The target is a PLAT/LH2 domain-containing protein from an unclassified Polyangium.

Target sequence: MARDYLISARTCSVEDADNDDSYIYLTINGSTGRLNNHHLHSPSRDDFETGATDVYRINAPNLGTIRNMIVRISGNDGWCFEWIKVTDVATGANWRVTYNAFIDGDSEWPPIVYCPLEGRHEGVCSAQ

Starting nanobody, numbered sequentially along the chain: QVQLVESGGGLVQPGGSLRLSCAASRSVSDFFYSGWYRQAPGKERESVASHFIGGSIKYADSVKGRFTISRDNAKNTVYLQMNSLKPEDTAVYYCTTLLSGEADFSWGQGTQVTVSS

Predicted complex (target, then binder):
């Protein structure tokens, strides 16, 4: 059964933190379902501005308890994010993962960030 | 942060009606999300009605056709009209909001609704 989830993402407040020319994809692995490579995008060009929090409404299968998240970037620009939070609207339950670093498809940073939660509601991400 | 004050709860017989109000300290037009949750003793909190930015409205299956969420922008108030009430609707009802650009829901203190003969 489909559920509404709210995804909140906080862009870092440092120089060049914003993402202007790349695609950000989120995978969420839950105990009962999965959101696979969802493109985080609004119809606006204001996504991921430095120091901003962006909120997205998505429909997904019931994910149950969130086990981990994977953030992937594709394109020529980077993105520095502080955290991503997922809220299950049906229950109000939420999970937050923290990175505080750049993700980039360039040679300086890996294009994939892994964020385990392992049964907790807060987790710390690492580059892959 | 948004301050939210619920009112309109009480004791009502099965088949009766109540209208819950949620007065907000910010314009309701600034909300990415606003809605009503309920929690009965020993049960998980559940969403009963949701109003998303852009005007989309969703209801829990258990209340569809009986409950209606609405808002009055001039009064900065969100409403829940509850008709054909059943004993299983007995719960504390909470108003909640999420401002655009924020990560955390704001919650009211809740108002008790009791449906009993």
């Amino acid at each position: 059964m489909a559920r509404d989830y709210l995804i909140s993402a906080r862009t870092c407040s440092v120089e060049d933190a914003d993402n202007d020319d790349s695609y950000i994809y989120l995978t969420i692995n839950g105990s009962t379902g999965r959101l696979n490579n969802h493109h985080l995008h609004s119809p606006s060009r204001d996504d991921f501005e430095t120091g901003a929090t962006d909120v997205y409404r998505i429909n997904a299968p019931n994910l149950g308890t969130i086990r981990n998240m994977i953030v992937r970037i594709s394109g020529n620009d980077g993105w520095c994010f502080e955290w991503i939070k997922v809220t299950d609207v049906a229950t109000g339950a939420n999970w937050r993962v923290t990175y505080n670093a750049f993700i980039d498809g360039d040679s300086e940073w890996p294009p994939i960030v892994y964020c385990p939660l392992e049964g907790r509601h807060e987790g710390v991400c690492s580059a892959q | 942060q948004v301050q939210l004050v619920e009112s309109g709860g009480g004791l009502v017989q099965p088949g009766g009606s109540l209208r819950l109000s949620c007065a907000a300290s910010r314009s309701v037009s600034d909300f990415f999300y606003s809605g009503w949750y309920r929690q009965a003793p020993g049960k998980e909190r559940e969403s009963v009605a949701s109003h998303f930015i852009g005007g989309s409205i969703k209801y829990a299956d258990s209340v569809k056709g009986r409950f209606t969420i609405s808002r009055d922008n001039a009064k900065n108030t969100v409403y829940l009209q509850m008709n054909s009430l059943k004993p299983e609707d007995t719960a504390v009802y909470y108003c909640t909001t999420l401002l655009s650009g924020e990560a955390d829901f704001s919650w009211g203190q809740g108002t008790q609704v009791t449906v009993s003969s």

The structures here are computer models, so every effect on binding is a prediction, not a measurement.

## Mutant 1: Phe52Tyr + Phe105Arg

Phe52Tyr + Phe105Arg was strongly disfavored by the calculation. In the starting nanobody, Phe52 of CDR2 rested against the target's Asp4, Leu6, Arg57 and Val89, while Phe105 of CDR3 covered Leu6 and Thr87. The mutant could not be placed reliably on the target. Both substitutions brought polar groups to partly greasy surfaces, and either could have been responsible.

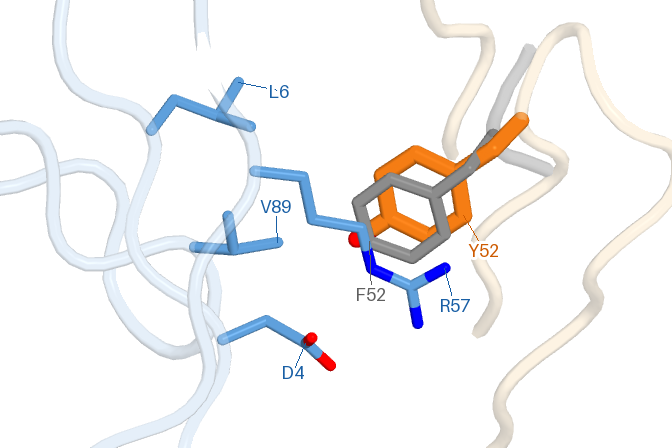
Phe52Tyr overlaid on the earlier pose near Asp4, Leu6, Arg57 and Val89, with the old side chain gray, the new one orange and target residues blue. Only one of the repeated predictions is pictured each time, with dashes for its possible hydrogen bonds; some don't hold up in repeat predictions, and the text doesn't count them.

## Mutant 2: Phe32Leu + Lys58Arg

Phe32Leu + Lys58Arg was expected to be a much weaker binder. Phe32 of CDR1 had spanned the target's Leu6, Val55, Tyr56 and Arg57. Lys58 of CDR2 had formed a salt bridge with Asp4, close to the like charge of Arg57. No dependable pose emerged, but leucine may have been too small for the ring's job, and arginine would have kept the charge repulsion.

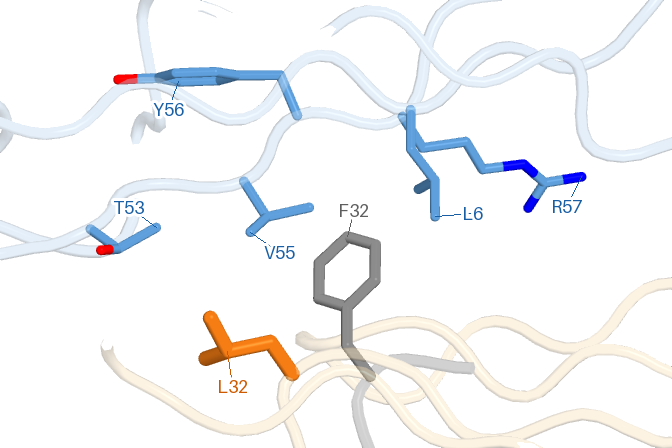
Phe32Leu beside the target's Leu6, Val55, Tyr56 and Arg57.

## Mutant 3: Phe105Asn

Phe105Asn underperformed in silico. Its placement was uncertain, leaving no new contacts to inspect. A small, polar amide was probably a poor substitute for the ring against the target's Leu6 and Thr87.

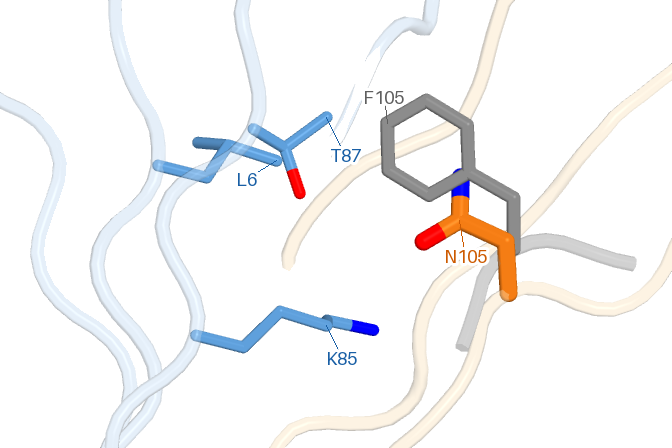
Phe105Asn near the target's Leu6, Lys85 and Thr87.

## Mutant 4: Ser56Glu + Phe105Thr

By the model, Ser56Glu + Phe105Thr was far less likely to bind. Ser56 of CDR2 had hydrogen-bonded to the target's Arg57. Glutamate could in principle pair with that arginine, but no convincing complex formed. Threonine again put a small polar group at binder position 105, though its effect could not be separated from the glutamate's.

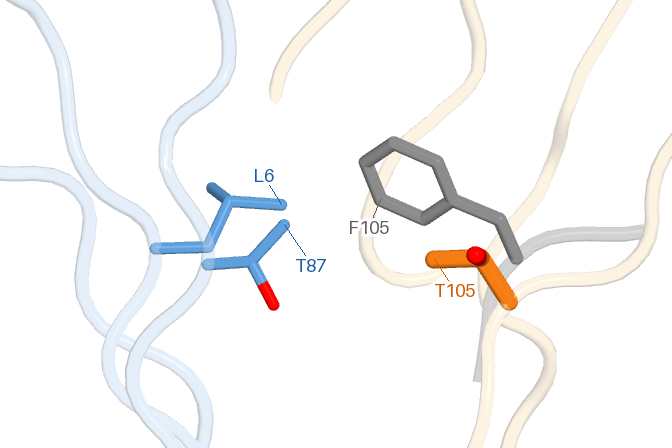
Phe105Thr with the target's Leu6 and Thr87.

## Mutant 5: Tyr33Leu + Asp104Gln

Tyr33Leu + Asp104Gln was expected to hurt badly. Tyr33 of CDR1 had leaned on the target's Leu6 and Val89, and Asp104 of CDR3 had made a salt bridge with Lys85. The mutant shrank the first side chain and neutralized the second, and the model could not settle on a pose.

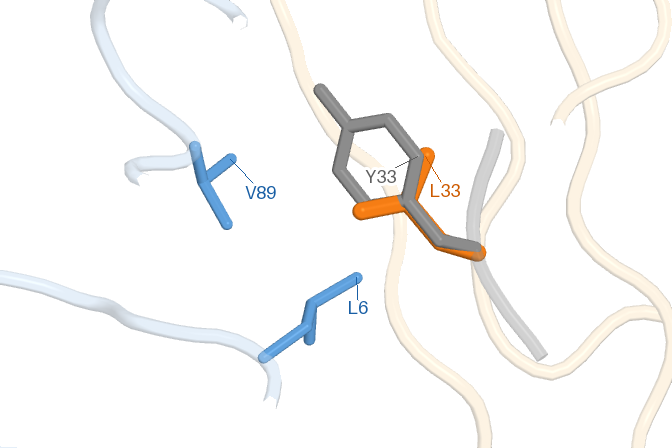
Tyr33Leu next to the target's Leu6 and Val89.

## Mutant 6: Ser50Met

The calculation disfavored Ser50Met. Ser50 of CDR2 had only grazed the target's Val89, and methionine made fuller contact. However, framework residue Tyr37 lost touch with the target's Thr91. The added bulk may have nudged the nanobody away from that loop.

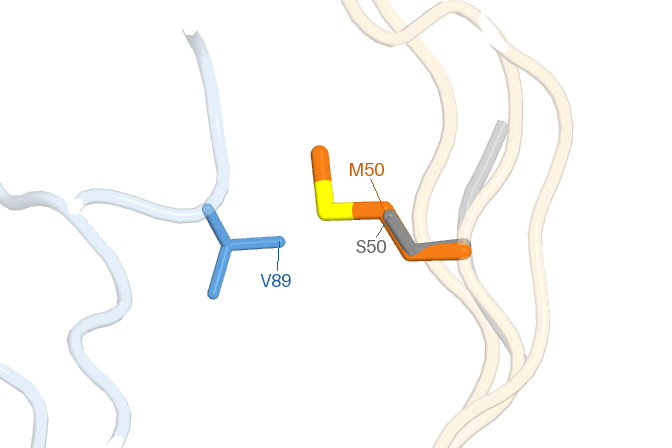
Ser50Met and the target's Val89.

## Mutant 7: Phe52Tyr

Alone, Phe52Tyr underperformed by a wide margin in silico. One added hydroxyl was enough to leave the pose unresolved, so it could also account for Mutant 1. The space among the target's Asp4, Leu6, Arg57 and Val89 may have offered that group neither room nor a suitable partner.

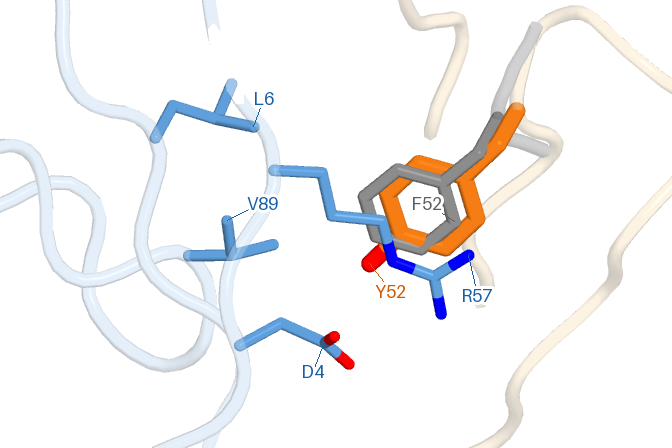
Phe52Tyr superimposed on the earlier pose, with the target's Asp4, Leu6, Arg57 and Val89.

## Mutant 8: Phe32Leu + Leu98Ile

Phe32Leu + Leu98Ile came out as a much weaker predicted binder, with no trustworthy pose. Leu98 of CDR3 had sat against the target's Val55, and isoleucine moved its branch closer to the backbone. Both mutants carrying Phe32Leu had now fared badly, which suggested that the ring mattered, although neither isolated it.

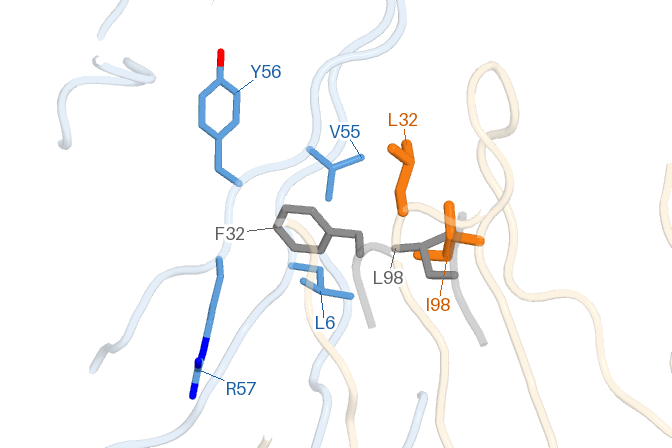
Phe32Leu + Leu98Ile around the target's Leu6, Val55, Tyr56 and Arg57.

## Mutant 9: Lys58Thr

Lys58Thr was favored by the calculation and became the current lead. Threonine only brushed the target's Asp4 and Arg57, giving up the salt bridge, and framework Arg45 lost its hydrogen bond to the target's Thr91 backbone. Removing a positive charge beside Arg57 plausibly outweighed both losses. A salt bridge can be worth little when it holds two like charges together.

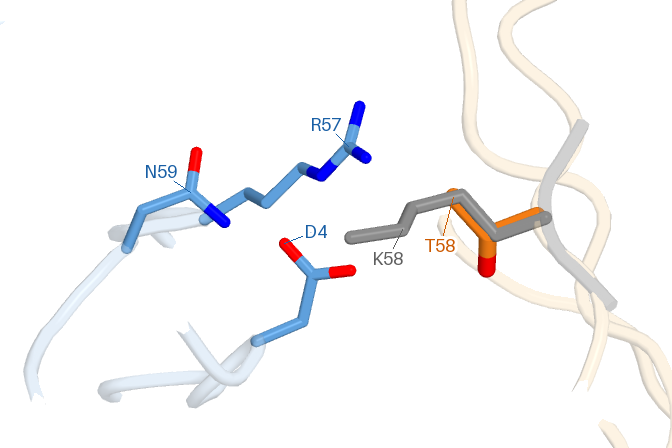
Lys58Thr near the target's Asp4, Arg57 and Asn59.

## Mutant 10: Tyr33Leu + Leu98Phe

Tyr33Leu + Leu98Phe outperformed the current lead in silico and replaced it, keeping Thr58. Where Leu98 had reached only the target's Val55, Phe98 also covered Leu6 and Thr87. Leu33 kept Val89 but let go of Leu6. The binder's Phe52 lost contact with Leu6 and Val89, and Phe105 with Leu6.

The new ring appeared to take over the hydrophobic center, though the gain belonged to the pair. Leucine was evidently acceptable at position 33 here, casting some suspicion on Asp104Gln in Mutant 5.

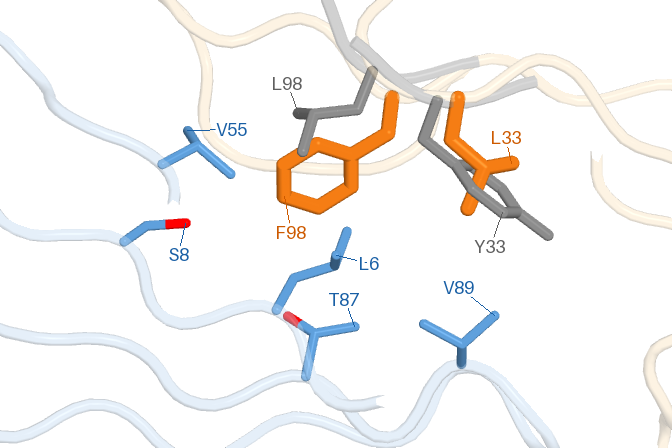
Tyr33Leu + Leu98Phe with the target's Leu6, Val55, Thr87 and Val89.

## Mutant 11: Phe52Ile

Phe52Ile was expected to hurt considerably. Phenylalanine had touched the target's Asp4 and Arg57, but isoleucine reached only Arg57, and the binder's Ser56 lost its hydrogen bond to that arginine. Hydrophobicity alone seemed insufficient, perhaps because a flat ring helped hold the arginine in place.

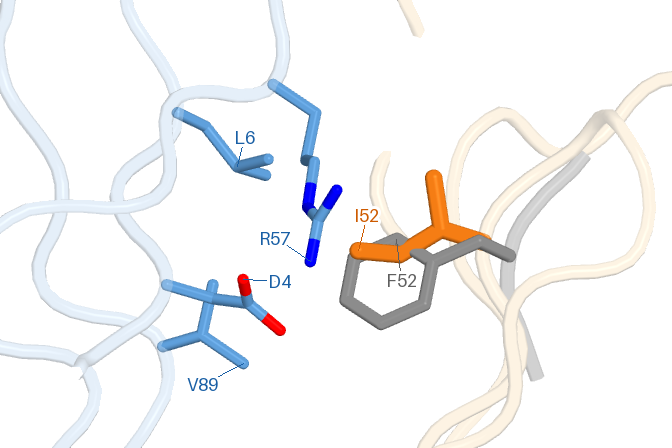
Phe52Ile among the target's Asp4, Leu6, Arg57 and Val89.

## Mutant 12: Phe32Tyr + Phe98Ser

The model rated Phe32Tyr + Phe98Ser far less likely to bind. Tyr32 preserved contact with the target's Leu6, Val55 and Arg57 and added a hydrogen bond to the Arg57 backbone. Ser98, however, only skimmed Leu6 and abandoned Val55 and Thr87. That lost coverage was the likelier cause, and the new bond did not rescue the pair.

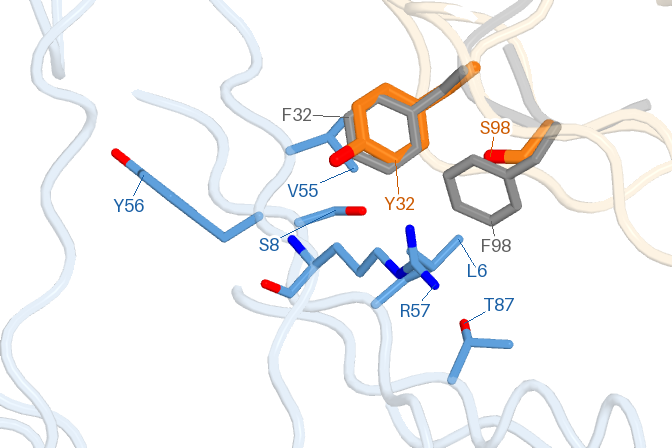
Phe32Tyr + Phe98Ser facing the target's Leu6, Val55, Arg57 and Thr87.

## Mutant 13: Glu102Gly + Phe105Leu

Glu102Gly + Phe105Leu was expected to be a stronger binder, and both substitutions joined the current lead. Glu102 of CDR3 had made no lasting contact, whereas Gly102 hydrogen-bonded through its backbone to the target's Ser8. Leu105 held on to Thr87 but lost Gly92. The binder's Leu33 regained Leu6, while Ala103 lost a backbone hydrogen bond to Lys85.

Glycine's flexibility may have let the loop approach Ser8, and leucine stayed hydrophobic, unlike the earlier replacements at 105. Neither substitution was tested alone.

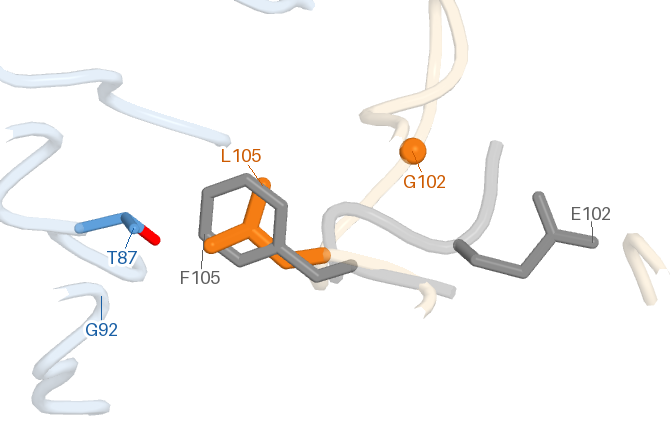
Glu102Gly + Phe105Leu with the target's Thr87 and Gly92.

## Mutant 14: Phe52Glu + Thr58Trp

The calculation strongly disfavored Phe52Glu + Thr58Trp, and found no reliable pose. Both positions had faced the target's Asp4 and Arg57. Glutamate removed the ring and may have repelled Asp4, while tryptophan added bulk where threonine had hardly made contact. Either could have done the damage.

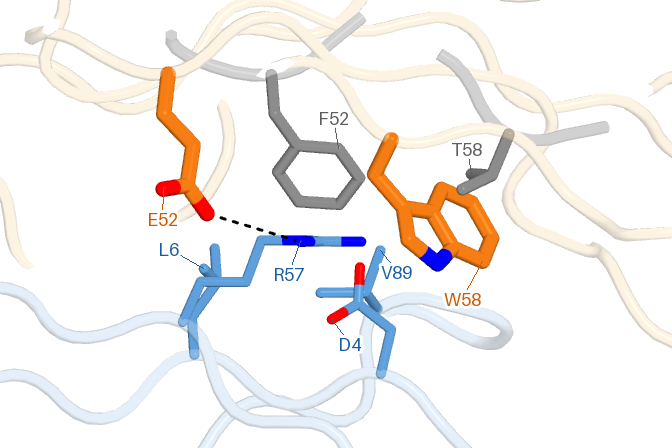
Phe52Glu + Thr58Trp near the target's Asp4, Leu6, Arg57 and Val89.

## Mutant 15: Leu99Gly

Leu99Gly fell far short of the current lead in silico. Leu99 of CDR3 had only lightly touched the target's Val55, and glycine made no persistent contact. The binder's Phe32 lost Tyr56, while Tyr37 gained Thr91 and Leu105 gained Gly92. These small shifts did not explain so large a drop; leucine may have supported the loop's shape.

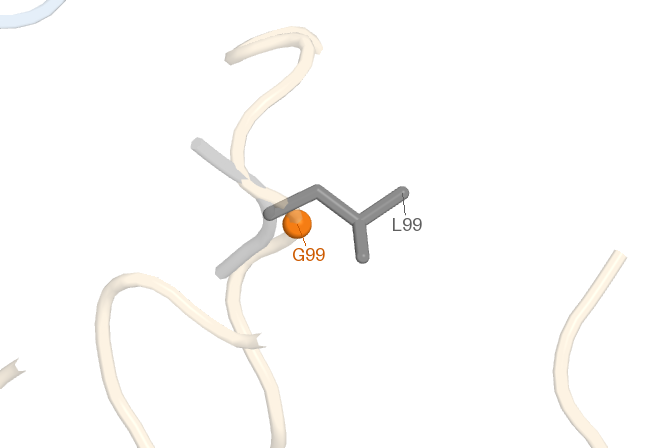
Leu99Gly, with no target residue close enough to be drawn.

## The final design

Mutant 13 was the best design overall, carrying Tyr33Leu + Lys58Thr + Leu98Phe + Glu102Gly + Phe105Leu. It far outperformed the starting nanobody in silico, and its interface was modeled with confidence.

Final sequence: QVQLVESGGGLVQPGGSLRLSCAASRSVSDFFLSGWYRQAPGKERESVASHFIGGSITYADSVKGRFTISRDNAKNTVYLQMNSLKPEDTAVYYCTTFLSGGADLSWGQGTQVTVSS

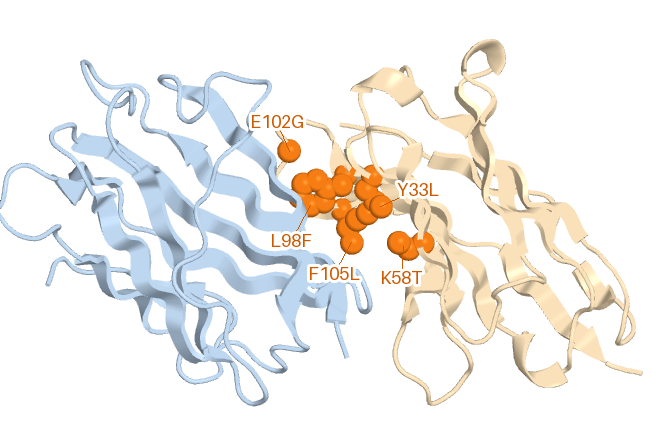
The final complex, with the target pale blue, the binder pale orange and side chains that differ from the start as orange spheres.

## What the target wants

The predictions favored hydrophobic cover over the target's strand residues Leu6, Val55 and Thr87. The binder supplied it with rings at 32 and 98 and leucines at 33 and 105. Beside the target's Asp4 and Arg57, they favored phenylalanine at 52 over every alternative tried, and a small, neutral threonine at 58, with Ser56 hydrogen-bonding to the arginine.

Around this center, Gly102 bonded to the target's Ser8, Ala103 met Trp83, and Asp104 paired with Lys85. Framework residues Tyr37 and Ser47 held the backbone of the target's Val89 and Ala90.

The predictions argued against a positive charge next to the target's Arg57, polar side chains at binder position 105, methionine at 50 and glycine at 99. Shrinking the rings at 32 or 98 and neutralizing Asp104 also looked risky, though those changes were only tested in pairs.